Interviewer: An isoleucine just short of the C-terminus marks this site, a hydrophobic patch ringed by basic side chains. The target is a Mycobacteriales protein of the polyketide cyclase/dehydrase and lipid transport family, and the design is a 93-residue minibinder.

Target: MNRVSKVTLTTELPIPAETAAALARKPELMRHVLSPVLRTYRLDVPERIEVGTQGSARFWWFGVIPAWTHHLTIKRLEPTEIYTNEHGGPVRTWNHRLTFEPIDERSCRYTDEIETDDGLHGLLTRAFVRLMFRHRHRRWRKLAQILR

Starting binder: MSDFFDDFDDDDLDSPAGRPARSRRYLRELKKLNREYRKTGSPESLDKLIDYLEEYFKFQEKNPFYDSIEFWKDFDDDLFDPDFGDDDDDDDD

The two are predicted to dock like this:
């Protein structure tokens, strides 16, 4: 059974959209915003990313309990949009779009859209995704406050 | 990674007593680099800021317990958020 679920979360960041988009392209940022819930000790990602780049990371719950190996492929890389196909973990596939819309010169609206093919576990999968991205958005906001 | 800490004085810097001072130094330098980027707008100044942020992230990874405590405090605050019950899937603060 292939059911497609879509989760959308939006937050405002007190930094310019250009700064946020540049940060979002750094693999170390993704490691940072997932911590402490999901940690990886090795990012298997090229230093420079481009369309077609494939990356992976072995995740550990709170750095101690094995979770899964996560894979992604960069499908689109625009000044204010990143789009990836990902797989691994509790979700068979997911498509992830990040967008950064300027509000003014010093702030932006950051949106994560996550499309999942999660079968019979849809409600639990959507709840997990929402909780993880609420956490990621808190980490983003704390970082943006430092850079304001 | 372990090559950066061969002489083990970093154990003292990672201790609870030394860590607040290191953190304040990182934050001070980050704010300085951010001001330089905001003043100039140049790609070079943005690159410097982002490179230093990556070093700051690596420093933070050395003591994940502080991040775990902060995570659970944030989660507990969500349970007492007046808007939490509207739609558990919707959080736009």
């Amino acid at each position: 059974m292939n059911r497609v679920s879509k989760v959308t979360l939006t937050t405002e960041l007190p930094i310019p959209a250009e700064t946020a988009a540049a940060l979002a392209r750094k693999p170390e940022l993704m490691r940072h915003v997932l911590s402490p819930v999901l940690r990886t000790y090795r990012l298997d990602v090229p230093e420079r990313i481009e369309v077609g780049t494939q990356g992976s990371a072995r995740f550990w719950w709170f750095g101690v309990i094995p979770a899964w190996t996560h894979h992604l492929t960069i499908k689109r890389l625009e000044p204010t949009e990143i789009y990836t196909n990902e797989h691994g973990g509790p979700v068979r596939t997911w498509n992830h779009r990040l967008t950064f819309e300027p509000i003014d010169e010093r702030s932006c609206r950051y949106t994560d859209e996550i499309e999942t093919d999660d079968g019979l576990h849809g409600l639990l999968t959507r709840a997990f995704v929402r909780l993880m991205f609420r956490h990621r958005h808190r980490r983003w906001r704390k970082l943006a406050q430092i850079l304001r | 990674m372990s090559d950066f800490f061969d002489d083990f004085d970093d154990d003292d810097l990672d201790s609870p007593a030394g860590r607040p001072a290191r953190s304040r130094r990182y934050l001070r330098e980050l704010k300085k680099l951010n001001r330089e980027y905001r003043k100039t707008g140049s790609p070079e100044s943005l690159d410097k800021l982002i490179d230093y942020l990556e070093e700051y992230f690596k420093f933070q990874e050395k003591n994940p317990f502080y991040d775990s405590i902060e995570f659970w405090k944030d989660f507990d605050d969500d349970l007492f958020d007046p808007d939490f019950g509207d739609d558990d899937d919707d959080d736009d603060d």

How should we read the outcomes?

Designer: Every structure and outcome is a computer prediction, and none is a measurement. Each mutant is compared with the template, the best design so far.

Interviewer: What does Asp92Leu do in the binder's tail?

Designer: Predicted binding is about the same. Neither side chain settles against the target, and the template stays.

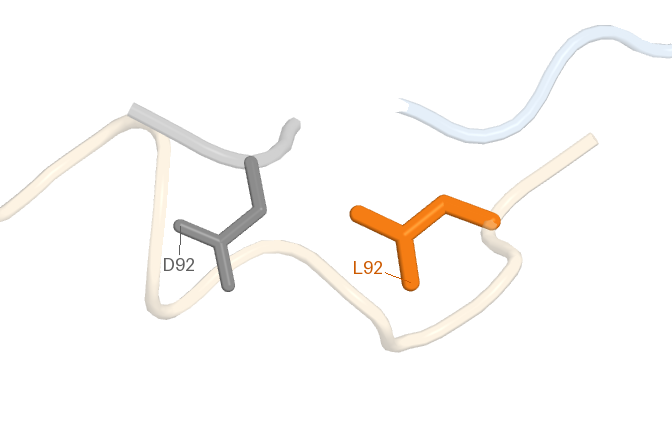
Asp92Leu, with the old side chain gray and the new one orange; target residues, blue elsewhere, are too distant to draw. The close-ups each come from a single predicted structure, whose polar contacts are dashed; some don't hold up in repeat predictions, and the text doesn't count them.

Interviewer: And Lys31Phe with Leu49Ile?

Designer: Predicted binding is weaker. In the template, Lys31 on helix 3 grazes target Ile146, and Leu49 on helix 4 grazes target Leu147. The mutant cannot be placed reliably, and those light contacts don't explain the loss.

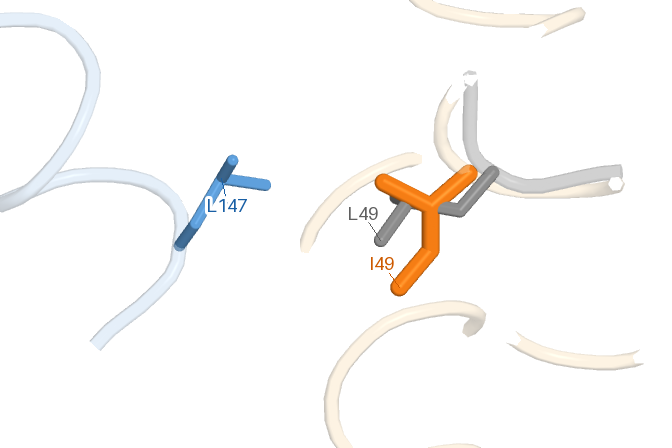
Leu49Ile beside target Leu147.

Interviewer: What about Asp88Tyr, back in the tail?

Designer: It leaves predicted binding essentially unchanged. Like the aspartate, the tyrosine finds no lasting partner, and it is not kept.

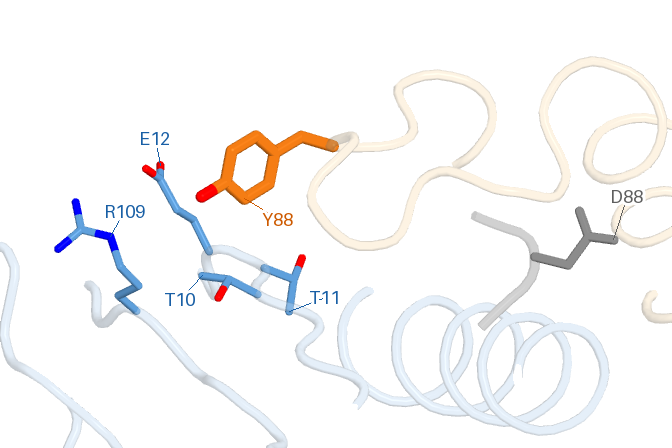
Asp88Tyr with target Thr10, Thr11, Glu12 and Arg109.

Interviewer: How do Leu49Phe and Leu53Met fare on helix 4?

Designer: Predicted binding is far weaker. The template's Leu53 rests against target Leu147, which Leu49 also brushes. A bulky ring and a longer chain may fit poorly there, but the mutant's pose is uncertain and neither substitution is isolated.

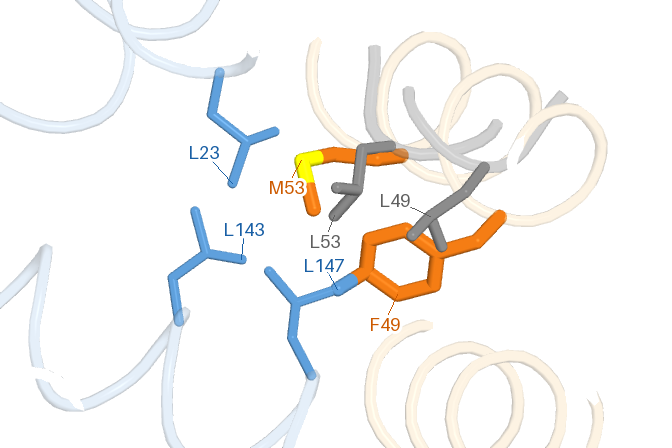
Leu53Met and Leu49Phe with target Leu23, Leu143 and Leu147.

Interviewer: And Leu49Phe paired with Glu61Gln?

Designer: This pair weakens predicted binding. The template's Glu61, on helix 4, lies against target Arg31 and makes a salt bridge and a backbone hydrogen bond with target Arg39. Glutamine removes the charge, but no dependable pose shows the consequence. Phe49, shared with the previous mutant, is also a suspect.

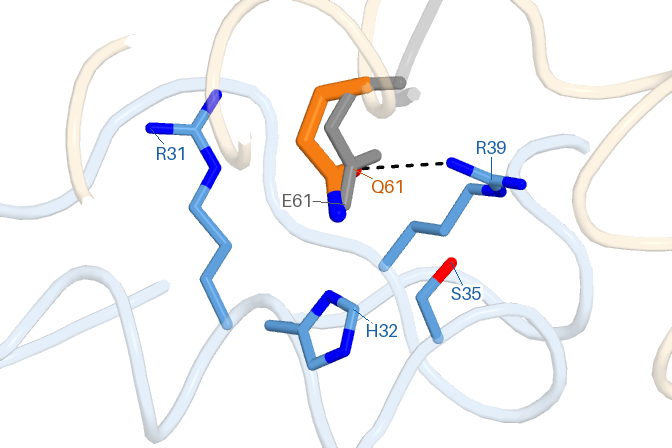
Glu61Gln with target Arg31, His32, Ser35 and Arg39.

Interviewer: What happens with Asn34Val alone?

Designer: Predicted binding is weaker. From helix 3, Asn34 leans on target Leu147 and hydrogen-bonds to its backbone. Valine's side chain cannot make that bond, a plausible cause, though the mutant's placement is unresolved.

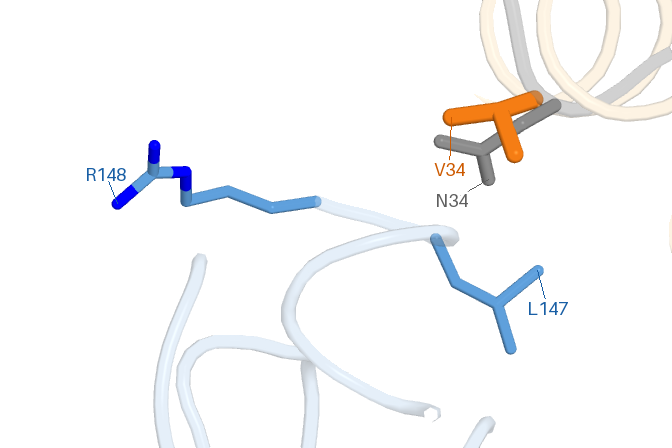
Asn34Val beside target Leu147 and Arg148.

Interviewer: What about Leu46His with Glu61Leu, both on helix 4?

Designer: Predicted binding is far stronger, and this mutant becomes the template. Leu46 only skims target Thr19 and Ala22, whereas His46 sits against target Glu18 and Thr19 and hydrogen-bonds to the threonine. Leu61 gives up the links to target Arg39, keeps target Arg31 and reaches target Tyr41. The binder shifts, bringing its Lys58 against target Glu28. Histidine plausibly suits a polar edge, and leucine the nonpolar parts of arginine and tyrosine, but the credit cannot be divided.

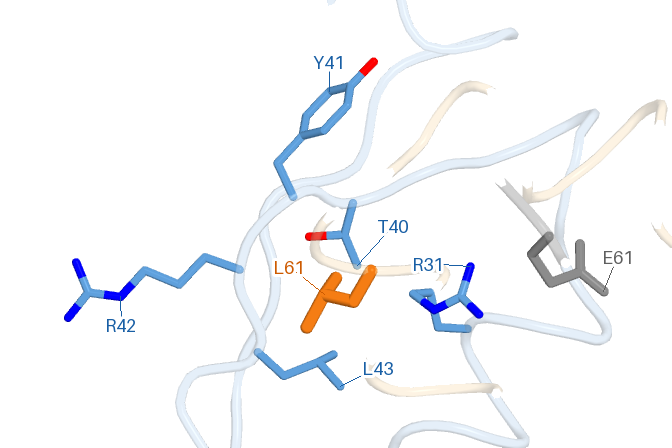
Glu61Leu with target Arg31, Thr40, Tyr41, Arg42 and Leu43.

Interviewer: On that template, what do Leu27Trp and Phe57Lys do?

Designer: They make predicted binding far weaker. The template's Leu27, on helix 3, touches target Ile146, while Phe57, on helix 4, nestles among target Glu28, Leu29, His32 and Leu143. Lysine may put a charge between those leucines, and tryptophan may crowd the isoleucine. Without a trustworthy pose, both remain inferences.

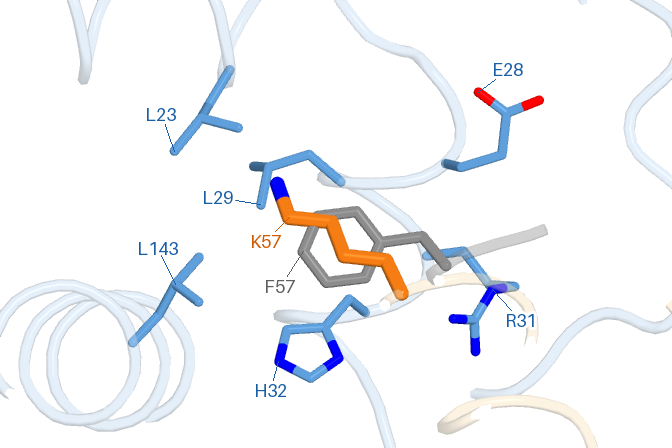
Phe57Lys with target Leu23, Glu28, Leu29, Arg31, His32 and Leu143.

Interviewer: And Asn34Ile with Arg38Leu, on helix 3?

Designer: Again predicted binding is much weaker. In this template, Asn34 hydrogen-bonds to the backbone of target Leu147 and Arg148, and Arg38 lies against target Arg106 despite their like charges. The mutant has no clear placement. Isoleucine, like valine, lacks a hydrogen-bonding side chain, although Leu38 may share the blame.

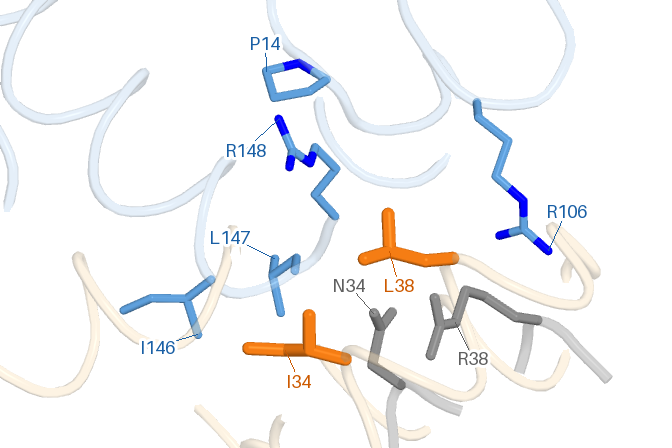
Arg38Leu and Asn34Ile with target Pro14, Arg106, Ile146, Leu147 and Arg148.

Interviewer: What does Phe75Tyr do on helix 5?

Designer: Predicted binding weakens. Phe75 rests on target Ile146, but Tyr75 holds no stable contact and the binder shifts. The added hydroxyl probably suits this hydrophobic spot poorly.

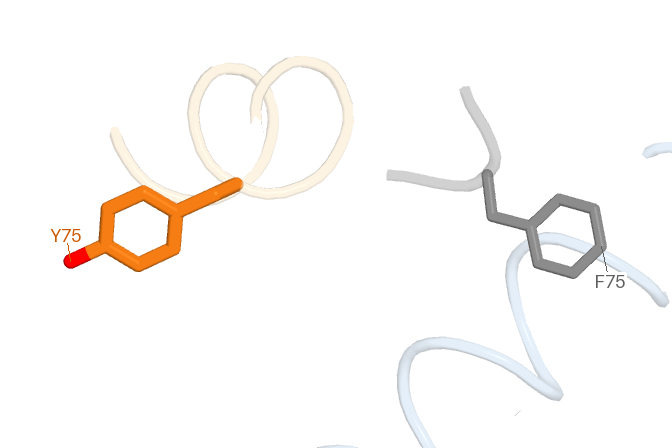
Phe75Tyr, with no target residue near enough to draw.

Interviewer: How about Ile50Met with Asp67Glu?

Designer: Predicted binding is far weaker. On helix 4, Ile50 covers target Ala22 and Leu23, whereas Met50 meets Leu23 and Lys26. On helix 5, Glu67 keeps the aspartate's bonds to target Ser35 and Arg39, touches Pro36, and trades a salt bridge with Arg31 for one with Arg139.

The binder moves, and its Leu61 gains a backbone hydrogen bond to target Arg39. However, its Tyr37 and His46 lose hold of target Glu18, and His46 loses its bond to target Thr19. The longer side chains may push that polar edge apart.

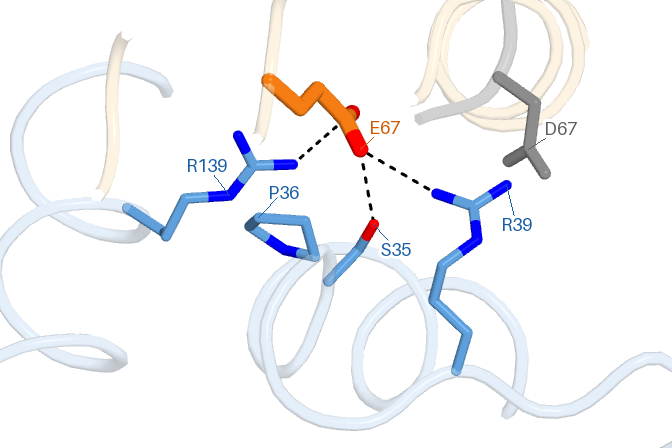
Asp67Glu with target Ser35, Pro36, Arg39 and Arg139.

Interviewer: And Asn34Ser with Gln60Met?

Designer: Predicted binding holds level, so the template stays. Ser34 retains the hydrogen bond to target Leu147's backbone, though not Arg148's, supporting the idea that this position needs a donor. On helix 4, Met60 replaces glutamine's hydrogen bonds to target Arg31 and His32 with packing against His32. Binder Lys31 also settles onto target Ile146, so gains and losses may cancel.

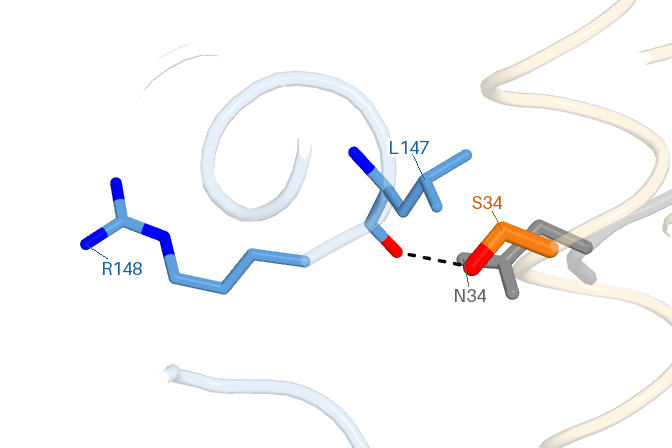
Asn34Ser beside target Leu147 and Arg148.

Interviewer: What about Phe57Met alone?

Designer: Predicted binding is stronger, making this the new template. Methionine keeps the contacts with target Glu28, Leu29, His32 and Leu143, though a backbone hydrogen bond to target Arg31 goes. As the binder shifts, its Leu49 meets target Leu147, its Asp51 forms a salt bridge with target Lys26, and its Glu54 touches target Glu28. A flexible hydrophobic chain may let helix 4 seat better than a rigid ring does.

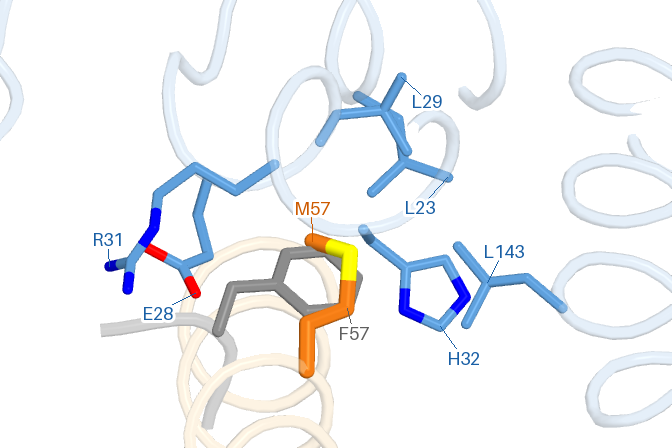
Phe57Met with target Leu23, Glu28, Leu29, Arg31, His32 and Leu143.

Interviewer: What does Asp90Leu do in the tail?

Designer: Predicted binding hardly changes. Asp90 has no regular partner, while Leu90 touches target Ser5, and binder Phe84 reaches target Arg134. These contacts appear to add little, and the substitution is dropped.

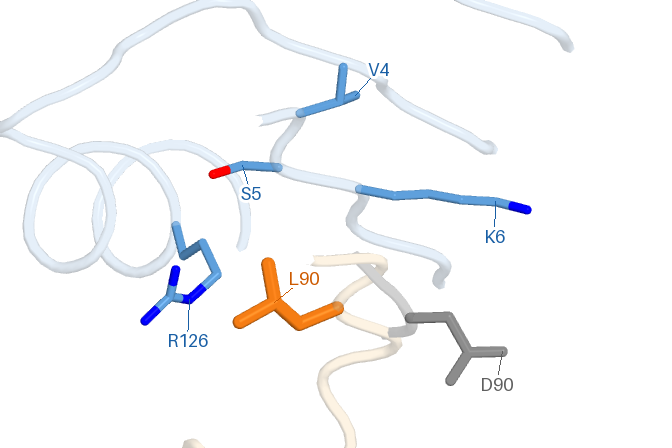
Asp90Leu with target Val4, Ser5, Lys6 and Arg126.

Interviewer: And Asp90Leu together with Asp93Phe?

Designer: There is no real change in predicted binding. Neither position holds the target before or after, suggesting that the contact with target Ser5 is incidental.

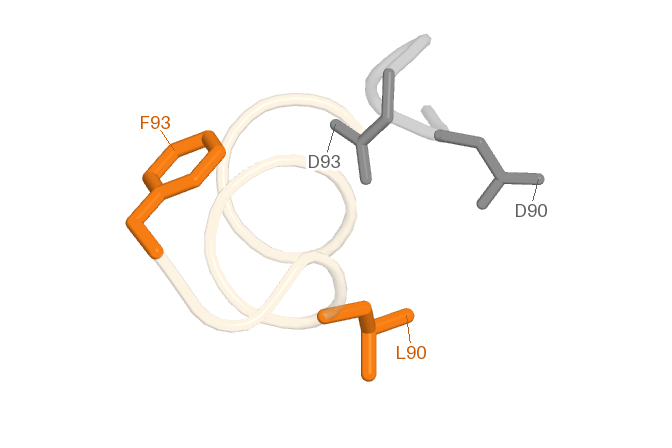
Asp90Leu and Asp93Phe, with no target residue within drawing range.

Interviewer: How do Leu30Ile and Lys31Arg fare on helix 3?

Designer: Predicted binding stays about even, and the template stands. Both substitutions are conservative: position 30 still rests on target Ile146, and position 31 still only grazes it.

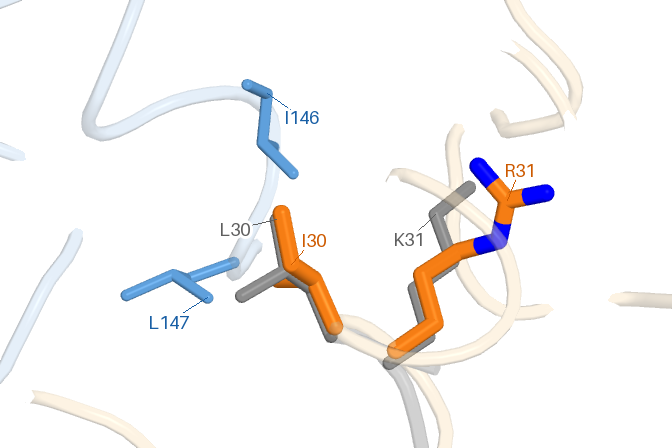
Leu30Ile and Lys31Arg beside target Ile146 and Leu147.

Interviewer: Which design is best overall?

Designer: The one carrying Leu46His, Phe57Met and Glu61Leu, with a confidently modelled interface and far stronger predicted binding than the start.

Final binder: MSDFFDDFDDDDLDSPAGRPARSRRYLRELKKLNREYRKTGSPESHDKLIDYLEEYMKFQLKNPFYDSIEFWKDFDDDLFDPDFGDDDDDDDD

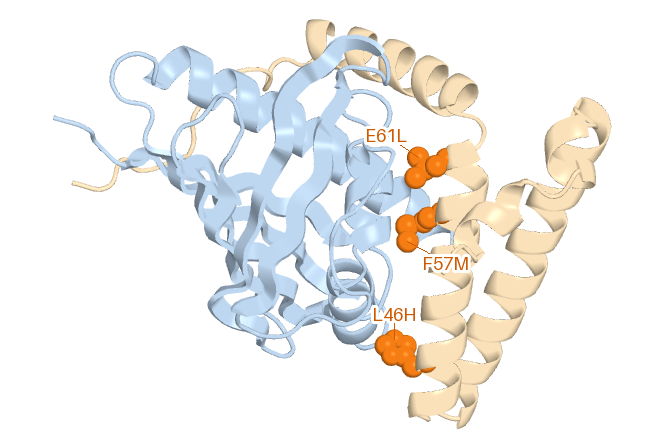
The final complex, target pale blue and binder pale orange, with Leu46His, Phe57Met and Glu61Leu as orange spheres.

Interviewer: So what does this target want from a binder?

Designer: The predictions favor a hydrophobic center, with binder Met57 against target Leu29 and Leu143, and binder Leu27, Leu30, Leu49, Ile50 and Leu53 covering target Leu23, Ile146 and Leu147. At the edges, they favor His46 and Leu61 as a pair, and a small hydrogen-bond donor at binder position 34. On helix 5, Phe71 lies against target Pro36, Val37, Phe62 and His135, while Asp67, Glu70, Asp74 and Asp78 pair with basic target residues, though no mutant isolates these contributions.

The predictions argue against valine at binder position 34 and tyrosine at 75. Less certainly, since the evidence comes from paired substitutions, they disfavor lysine at 57 and bulkier or longer side chains at 27, 49, 50, 53 and 67. Hydrophobic substitutions in the acidic tail bring no predicted gain.